Tuning a nanobody against Death-on-curing protein

The target is Death-on-curing protein from Paenibacillaceae: MKIIYLTRKQIVQLHDYALSQDGGLDGIKEPGYLDLIAEKPYTTLFNEEQYPGLFLKAAIYMEGLATAHAFNDANKRTALFVMLTFMSINGYSIDADADDLFEVTILVATNRWNRTQLARWIEEHARLS

The starting nanobody, numbered sequentially rather than by an antibody scheme: EVQLVESGGGLVQPGGSLRLSCAASGFTISGYSMAWFRQAPGKEREFVAESLVPWLQLYGASVVGRFTMSRDDSKNTVYLQMNSLRAEDTAVYYCAANPLKYYGRPFRYWGQGTLVTVSS

The predicted pose of the binder on its target:
Amino acid sequence: MKIIYLTRKQIVQLHDYALSQDGGLDGIKEPGYLDLIAEKPYTTLFNEEQYPGLFLKAAIYMEGLATAHAFNDANKRTALFVMLTFMSINGYSIDADADDLFEVTILVATNRWNRTQLARWIEEHARLS
Amino acid sequence: EVQLVESGGGLVQPGGSLRLSCAASGFTISGYSMAWFRQAPGKEREFVAESLVPWLQLYGASVVGRFTMSRDDSKNTVYLQMNSLRAEDTAVYYCAANPLKYYGRPFRYWGQGTLVTVSS
Repeated sequence: MKIIYLTRKQIVQLHDYALSQDGGLDGIKEPGYLDLIAEKPYTTLFNEEQYPGLFLKAAIYMEGLATAHAFNDANKRTALFVMLTFMSINGYSIDADADDLFEVTILVATNRWNRTQLARWIEEHARLS
Repeated sequence: EVQLVESGGGLVQPGGSLRLSCAASGFTISGYSMAWFRQAPGKEREFVAESLVPWLQLYGASVVGRFTMSRDDSKNTVYLQMNSLRAEDTAVYYCAANPLKYYGRPFRYWGQGTLVTVSS
């Protein structure tokens, strides 16, 4: 089963979209971390995937963007949009309302949820498109 | 009543090109994410392309570099330019729409589809 990954460029485009919706200071604060976030979901060691499964990979994107401050502004909004987009291009929608999405984003950004808890939540709300 | 009406499907040879249109009525696409999906016989529906706004389009891996999605909000219409067509592109192509405030949720509105056949 082939997973479609997001590129650094696509992550920046989703950040631009987040800024267009709610404003904020443009720009990349930590450009090197964007490369790491983009590559992390398909990282292998000794020919084994380190983060197997669609939902864990989605959680890796969202956790990385929500906590690392790679951008000057809109890191939480970007984290959410990247997770939703990664799921969408892989054939899943997320069945949750805006309040639930916001709450999950805050739980991740404040380190109250780890990536395993986030991945479980994503799996529970994922629906085939 | 919300409607999405696809057109432009047909028979085309491998390597050829085809342009699909999806005309929307009953809503204004400027507030919506617009998407193309396809379904070949006996297969699951597959994501093809999505346009959130005129400057942001996303593509499925099987079509990236060959297909280009565009939208014309003034005509309430989206397009899918399909180039370098292959036999595996044979499918019914569906237009779909979702309000941007529900981005990421299941697409609410679907067209009836238009058949694209790629055959020598």

Every structure and binding effect here is computed, not measured.

1. The first candidate changes Leu52 to Met, Leu56 to Tyr and Leu58 to Tyr, all in the binder's CDR2. Leu52 rests on target Tyr17, Leu56 on target Gln13 and Tyr17, and Leu58 on target Thr85. After these changes, the binder is predicted to hold the target more loosely than the starting design does. No reliable pose emerges. Two added rings may crowd the loop, but the changes cannot be judged separately.

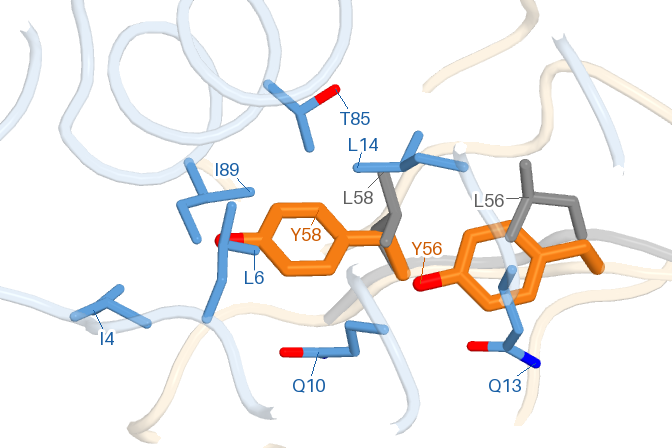
Leu58 to Tyr and Leu56 to Tyr, overlaid on the starting pose near target Gln13, Leu14 and Thr85, with old side chains gray, new ones orange and target residues blue. In every panel, a dashed line is a polar contact in that particular model; the text counts only contacts that most of the models share.

2. Leu56 to Arg comes with Arg105 to His in CDR3. Leu56 lies against target Gln13 and Tyr17, while Arg105 hydrogen-bonds to the backbone of target Ala96. Applied to this binder, the pair is predicted to be detrimental to binding. The new contacts are uncertain, though a charged arginine may be a poor substitute for leucine against an aromatic ring.

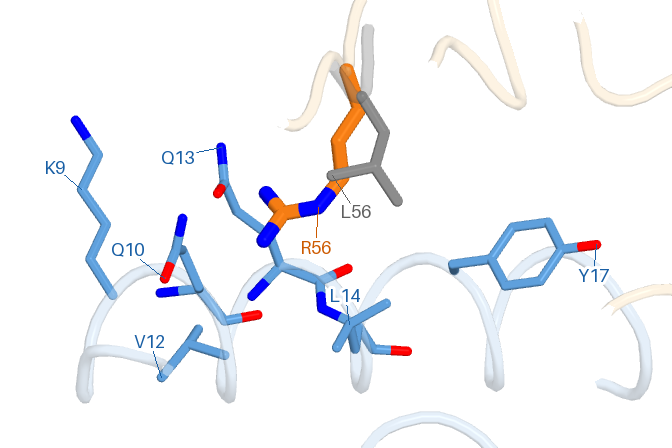
Leu56 to Arg, overlaid on the starting pose near target Gln13, Leu14 and Tyr17.

3. Next are Tyr103 to Phe and Arg105 to Thr, both in CDR3. Tyr103 touches target Leu84 and Thr85 and hydrogen-bonds to the latter, and Arg105 reaches target Ala96. Against the target, this makes for a worse predicted binder, with no dependable pose. Phenylalanine lacks the hydroxyl and threonine is much shorter than arginine, so lost hydrogen bonds are a plausible cause.

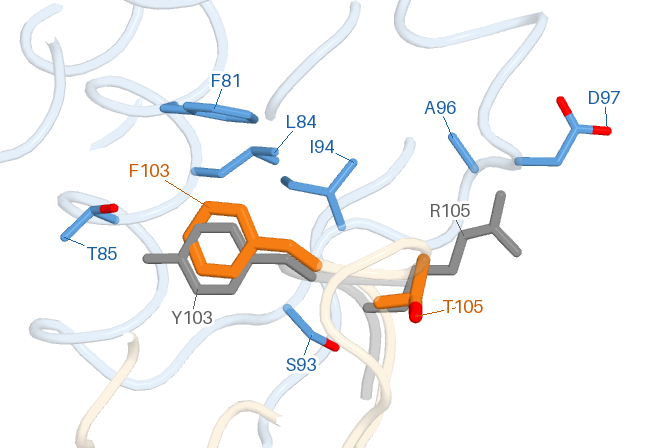
Tyr103 to Phe and Arg105 to Thr, with target Leu84, Thr85 and Ala96.

4. This candidate combines Leu56 to Tyr, Arg105 to Val and Pro106 to Ala. Leu56 meets target Gln13 and Tyr17, Arg105 bonds to target Ala96, and Pro106 in CDR3 sits on target Ser93. Note that the set is expected to weaken the complex. The binder cannot be placed with confidence. Removing proline may loosen CDR3, and Tyr56 is a suspect shared with candidate 1.

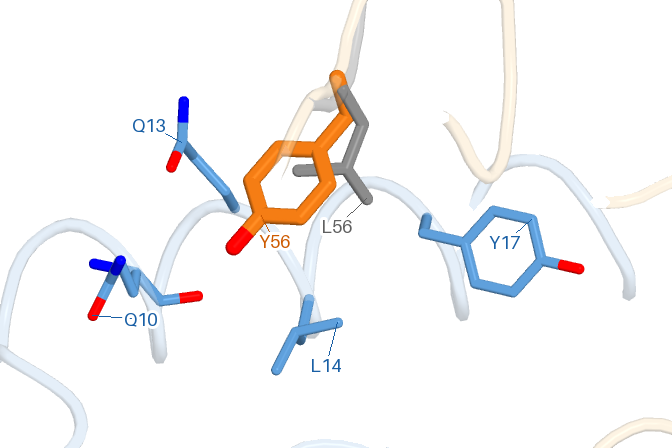
Leu56 to Tyr, overlaid on the starting pose near target Gln10, Gln13, Leu14 and Tyr17.

5. Tyr103 to Phe returns, alongside Gly104 to Glu. Tyr103 contacts target Leu84 and Thr85, and Gly104 makes a backbone-to-backbone hydrogen bond with Ile94 on a target strand. So here's the deal with this variant: it is predicted to bind worse. Its pose is unresolved, but such a close backbone approach probably leaves little room for glutamate, and the tyrosine hydroxyl is missing again.

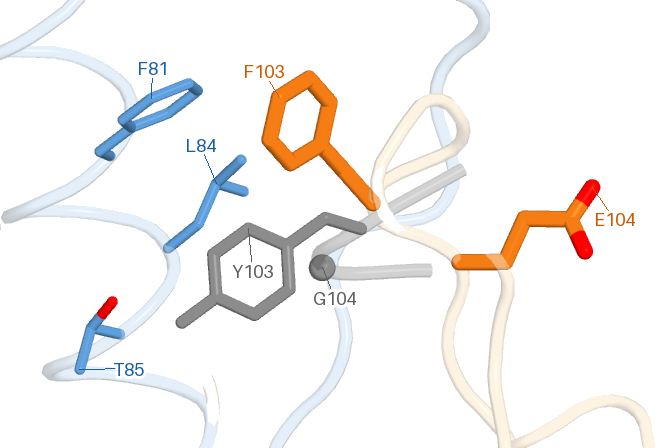
Tyr103 to Phe and Gly104 to Glu, with target Phe81, Leu84 and Thr85.

6. Gly31 to Asn in CDR1 is paired with Leu100 to Lys in CDR3. Gly31 has no lasting target contact, and Leu100 only grazes target Tyr17. When these are introduced, predicted binding improves, and this becomes the working design. Asn31 still has no consistent partner, while Lys100 brushes target Tyr17 and Gln21. Lysine may suit a partly exposed edge better than leucine, but contacts this light explain little.

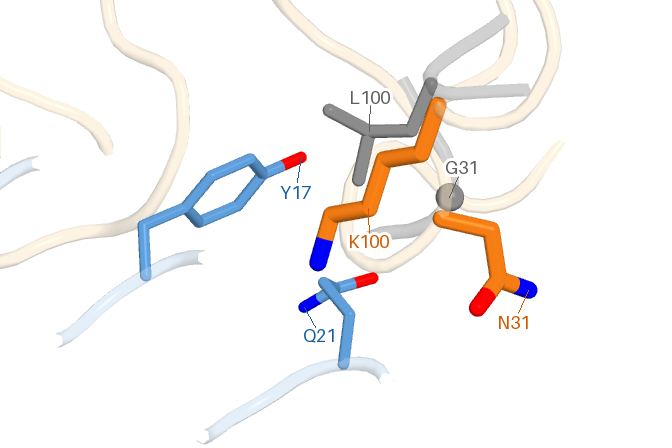
Leu100 to Lys and Gly31 to Asn, with target Tyr17 and Gln21.

7. With Asn31 and Lys100 carried forward, CDR3 takes Pro99 to Ser and Arg105 to Met. Pro99 makes no regular target contact, whereas Arg105 bonds to target Ala96 and leans on target Asp97. After these changes, the modelled binder holds on far more loosely than the working design does. No clear pose results. Pro99 may help shape the loop, although its loss is not separated from that of the arginine.

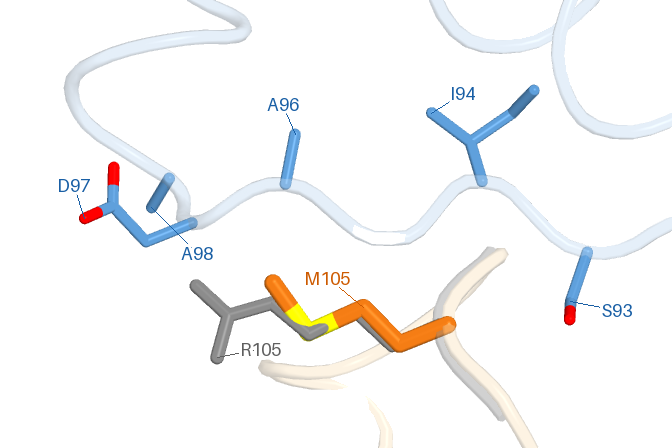
Arg105 to Met, with target Ala96, Asp97 and Ala98.

8. Here the changes are Leu52 to Trp and Gly104 to Phe. Leu52 touches target Tyr17, and Gly104 pairs with the backbone of target Ile94. Applied to the working design, they are predicted to be strongly detrimental, leaving no trustworthy pose. Both add considerable bulk. As in candidate 5, a side chain at binder position 104 may keep the backbones apart.

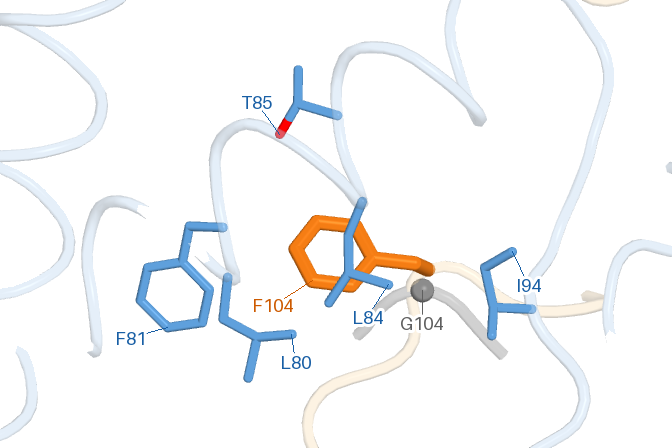
Gly104 to Phe, overlaid on the working design's pose near target Phe81, Leu84 and Ile94.

9. Leu58 to Tyr is now joined by Tyr103 to His. In the working design, Leu58 contacts target Thr85 and Ile89, while Tyr103 rests on target Leu84 and bonds to target Thr85. In the prediction, this makes for a far worse binder whose placement is uncertain. Histidine may be too short to do tyrosine's job, and Tyr58 may push a hydroxyl into a largely nonpolar patch.

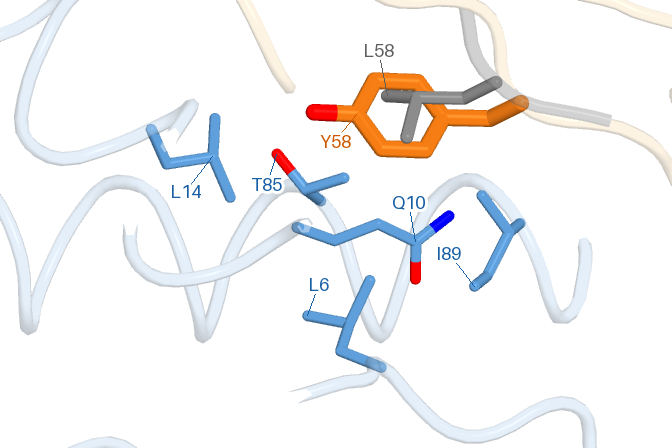
Leu58 to Tyr, with target Leu6, Gln10, Leu14, Thr85 and Ile89.

10. Leu52 to Met and Val53 to Pro alter neighbouring CDR2 residues that both lie against target Tyr17. Note that this pair is expected to weaken the complex greatly. There is no firm pose to inspect. Proline restricts the backbone and removes its amide hydrogen, so it could bend the loop away from that tyrosine.

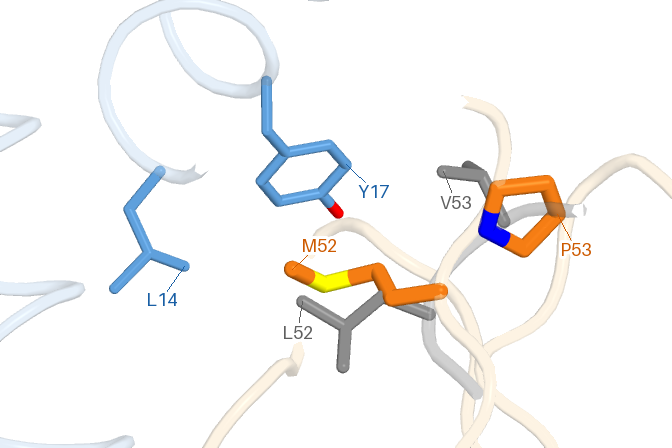
Leu52 to Met and Val53 to Pro, with target Leu14 and Tyr17.

11. This candidate carries Leu52 to Gln, Arg105 to Tyr and Pro106 to Leu. Leu52 contacts target Tyr17, Arg105 target Ala96 and Asp97, and Pro106 target Ser93. Here's the deal: computed binding is far worse, and the new contacts cannot be read reliably. A polar residue at 52 and a less constrained CDR3 might disturb both loops at once.

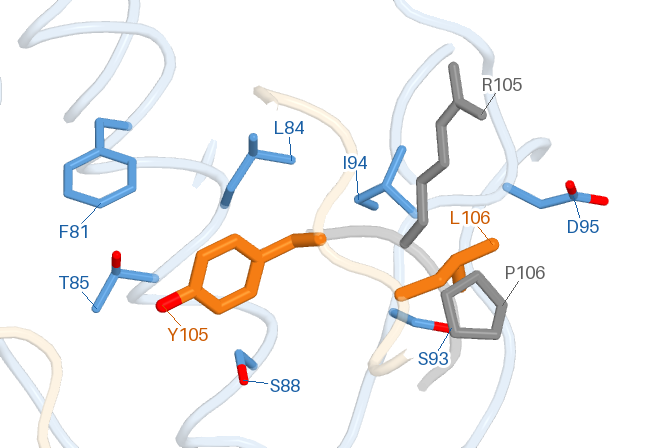
Arg105 to Tyr and Pro106 to Leu, with target Ser93, Ile94 and Asp95.

12. Leu58 to Tyr, Tyr103 to Asn and Pro106 to Tyr come together. Leu58 sits on target Thr85 and Ile89, Tyr103 engages target Leu84 and Thr85, and Pro106 meets target Ser93. When these enter the working design, predicted binding is sharply weakened, with no convincing pose. Losing the ring at 103 probably costs packing, though either new tyrosine could also fit badly.

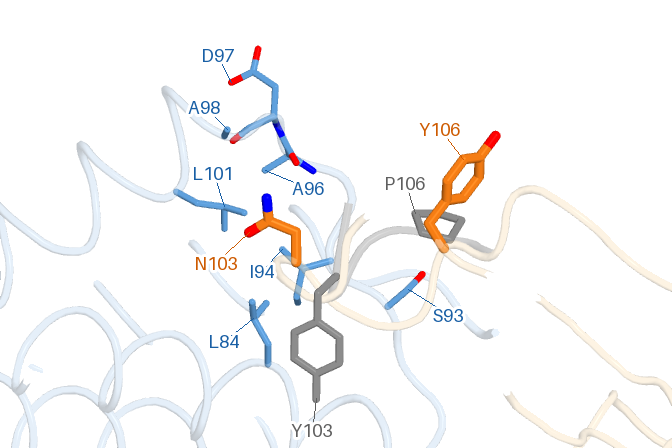
Tyr103 to Asn and Pro106 to Tyr, overlaid on the working design's pose near target Leu84, Ser93 and Ile94.

13. Glu50 to Arg in CDR2 accompanies Lys100 to Arg. Glu50 hydrogen-bonds to target Ser88, and Lys100 skims target Tyr17 and Gln21. After these changes, the binder is expected to grip far more loosely than the working design does. No pose is well supported. Position 50 is the likelier cause, since it trades a negative hydrogen-bond acceptor for a longer, positive donor.

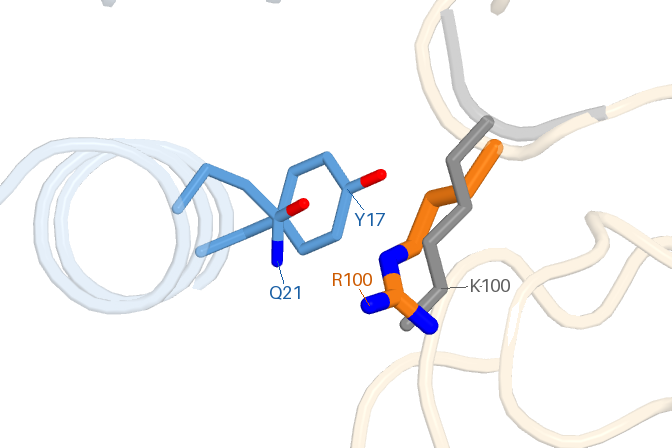
Lys100 to Arg, overlaid on the working design's pose near target Tyr17 and Gln21.

14. Gln57 to Thr and Leu58 to Phe in CDR2 are combined with Arg105 to Met. Gln57 has no persistent target contact, Leu58 touches target Thr85 and Ile89, and Arg105 engages target Ala96 and Asp97. Applied to this binder, the set is predicted to be highly beneficial, and all three changes join the working design. Phe58 keeps leucine's partners and also reaches target Leu6, Gln10 and Leu14, apparently filling space between helices. Met105 gives up the hydrogen bond but lies along target Asp97, Ala98 and Leu101. Binder Pro106 gains contact with target Asp95, while Thr57 finds no steady partner. Broader nonpolar packing is the likely reason, though no change is isolated. Met105 also appears in candidate 7, so the accompanying changes matter.

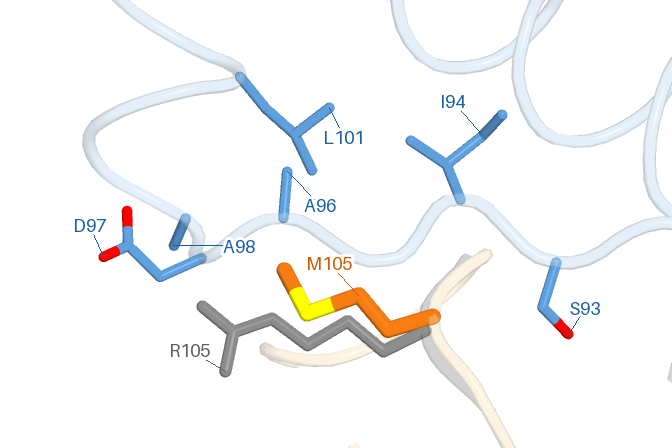
Arg105 to Met, with target Ala96, Asp97, Ala98 and Leu101.

15. Val53 to Glu is tried with Tyr102 to Asn in CDR3. Val53 rests on target Tyr17, and Tyr102 makes no sustained target contact. Against the target, the pair makes for a better predicted binder, and both changes are kept. Glu53 still lies on target Tyr17, Asn102 has no regular partner, and binder Leu56 loses a contact with target Leu14. These contacts do not explain the gain. Possibly glutamate packs through its methylene groups while its charge faces water.

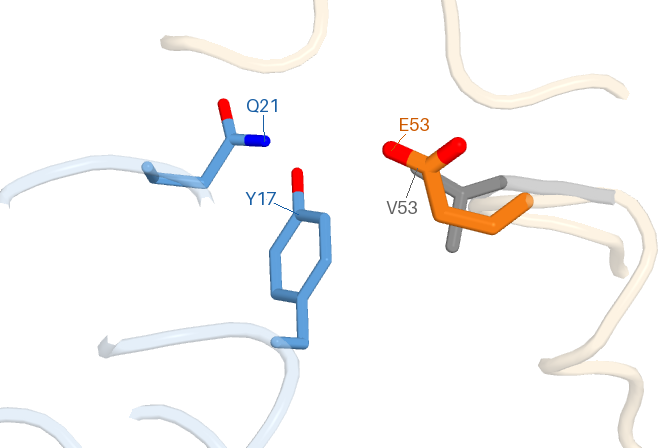
Val53 to Glu, with target Tyr17 and Gln21.

16. Asn31 to Gly restores the original CDR1 residue, alongside Glu53 to Leu. Asn31 has no stable target contact, and Glu53 touches target Tyr17. Note that this is expected to weaken the complex severely, so neither change is kept. Gly31 still lacks a partner and Leu53 still meets target Tyr17. However, binder Trp55 loses target Asp16 and Tyr17, and binder Leu56 also comes off that tyrosine. This suggests a shift in CDR2, which either change could cause.

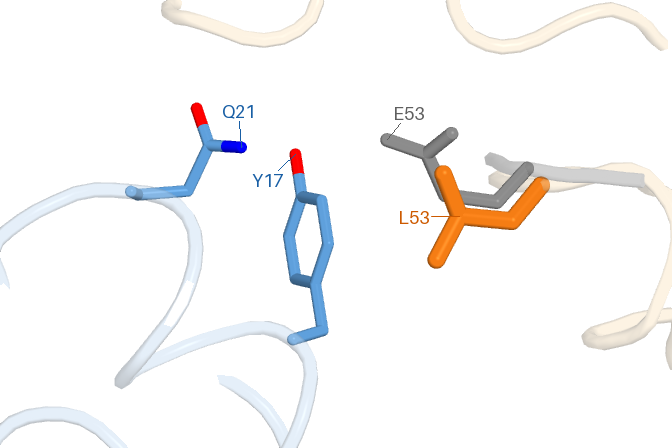
Glu53 to Leu, with target Tyr17 and Gln21.

The best design overall is candidate 15, which has a confidently modelled interface and is predicted to bind far better than the start. It carries Gly31 to Asn, Val53 to Glu, Gln57 to Thr, Leu58 to Phe, Leu100 to Lys, Tyr102 to Asn and Arg105 to Met.

Its sequence is: EVQLVESGGGLVQPGGSLRLSCAASGFTISNYSMAWFRQAPGKEREFVAESLEPWLTFYGASVVGRFTMSRDDSKNTVYLQMNSLRAEDTAVYYCAANPKKNYGMPFRYWGQGTLVTVSS

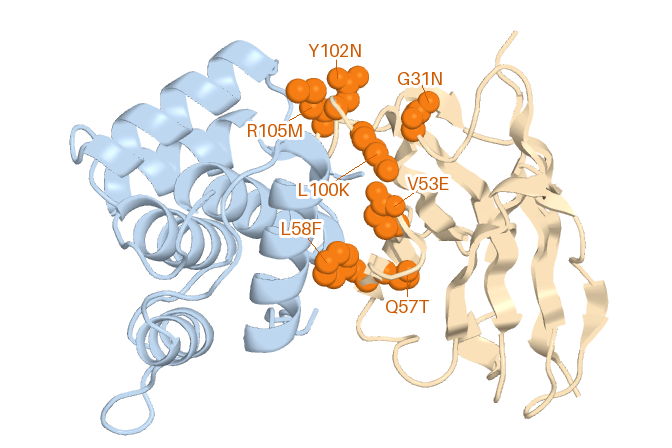
The whole final complex, with the target pale blue, the binder pale orange and side chains that differ from the start as orange spheres.

So what does this target want? The predictions favor nonpolar packing on its helices. Binder Phe58 spans target Leu6, Gln10, Leu14, Thr85 and Ile89, while binder Leu52, Trp55 and Leu56 gather around target Tyr17, joined by the charged Glu53 and Lys100. Binder Glu50 supplies a hydrogen bond to target Ser88, and framework Phe37, Phe47 and Ala61 add contacts with target Ser129, Ile89 and Ile4, respectively.

In CDR3, the predictions favor tyrosine at 103 for packing and a hydrogen bond to target Thr85, glycine at 104 for backbone pairing with target Ile94, and proline at 106 against target Ser93 and Asp95. Methionine suits 105 in the company of Thr57 and Phe58. Asn31 and Asn102 belong to the favored combination without a clear contact role.

The predictions argue against reversing the charge at binder position 50, putting proline or leucine at 53 or tyrosine at 58, and replacing Leu52, Leu56, Pro99, Tyr103, Gly104 or Pro106. Each of those changes appears only in combination with others, so treat them as cautions rather than individual verdicts.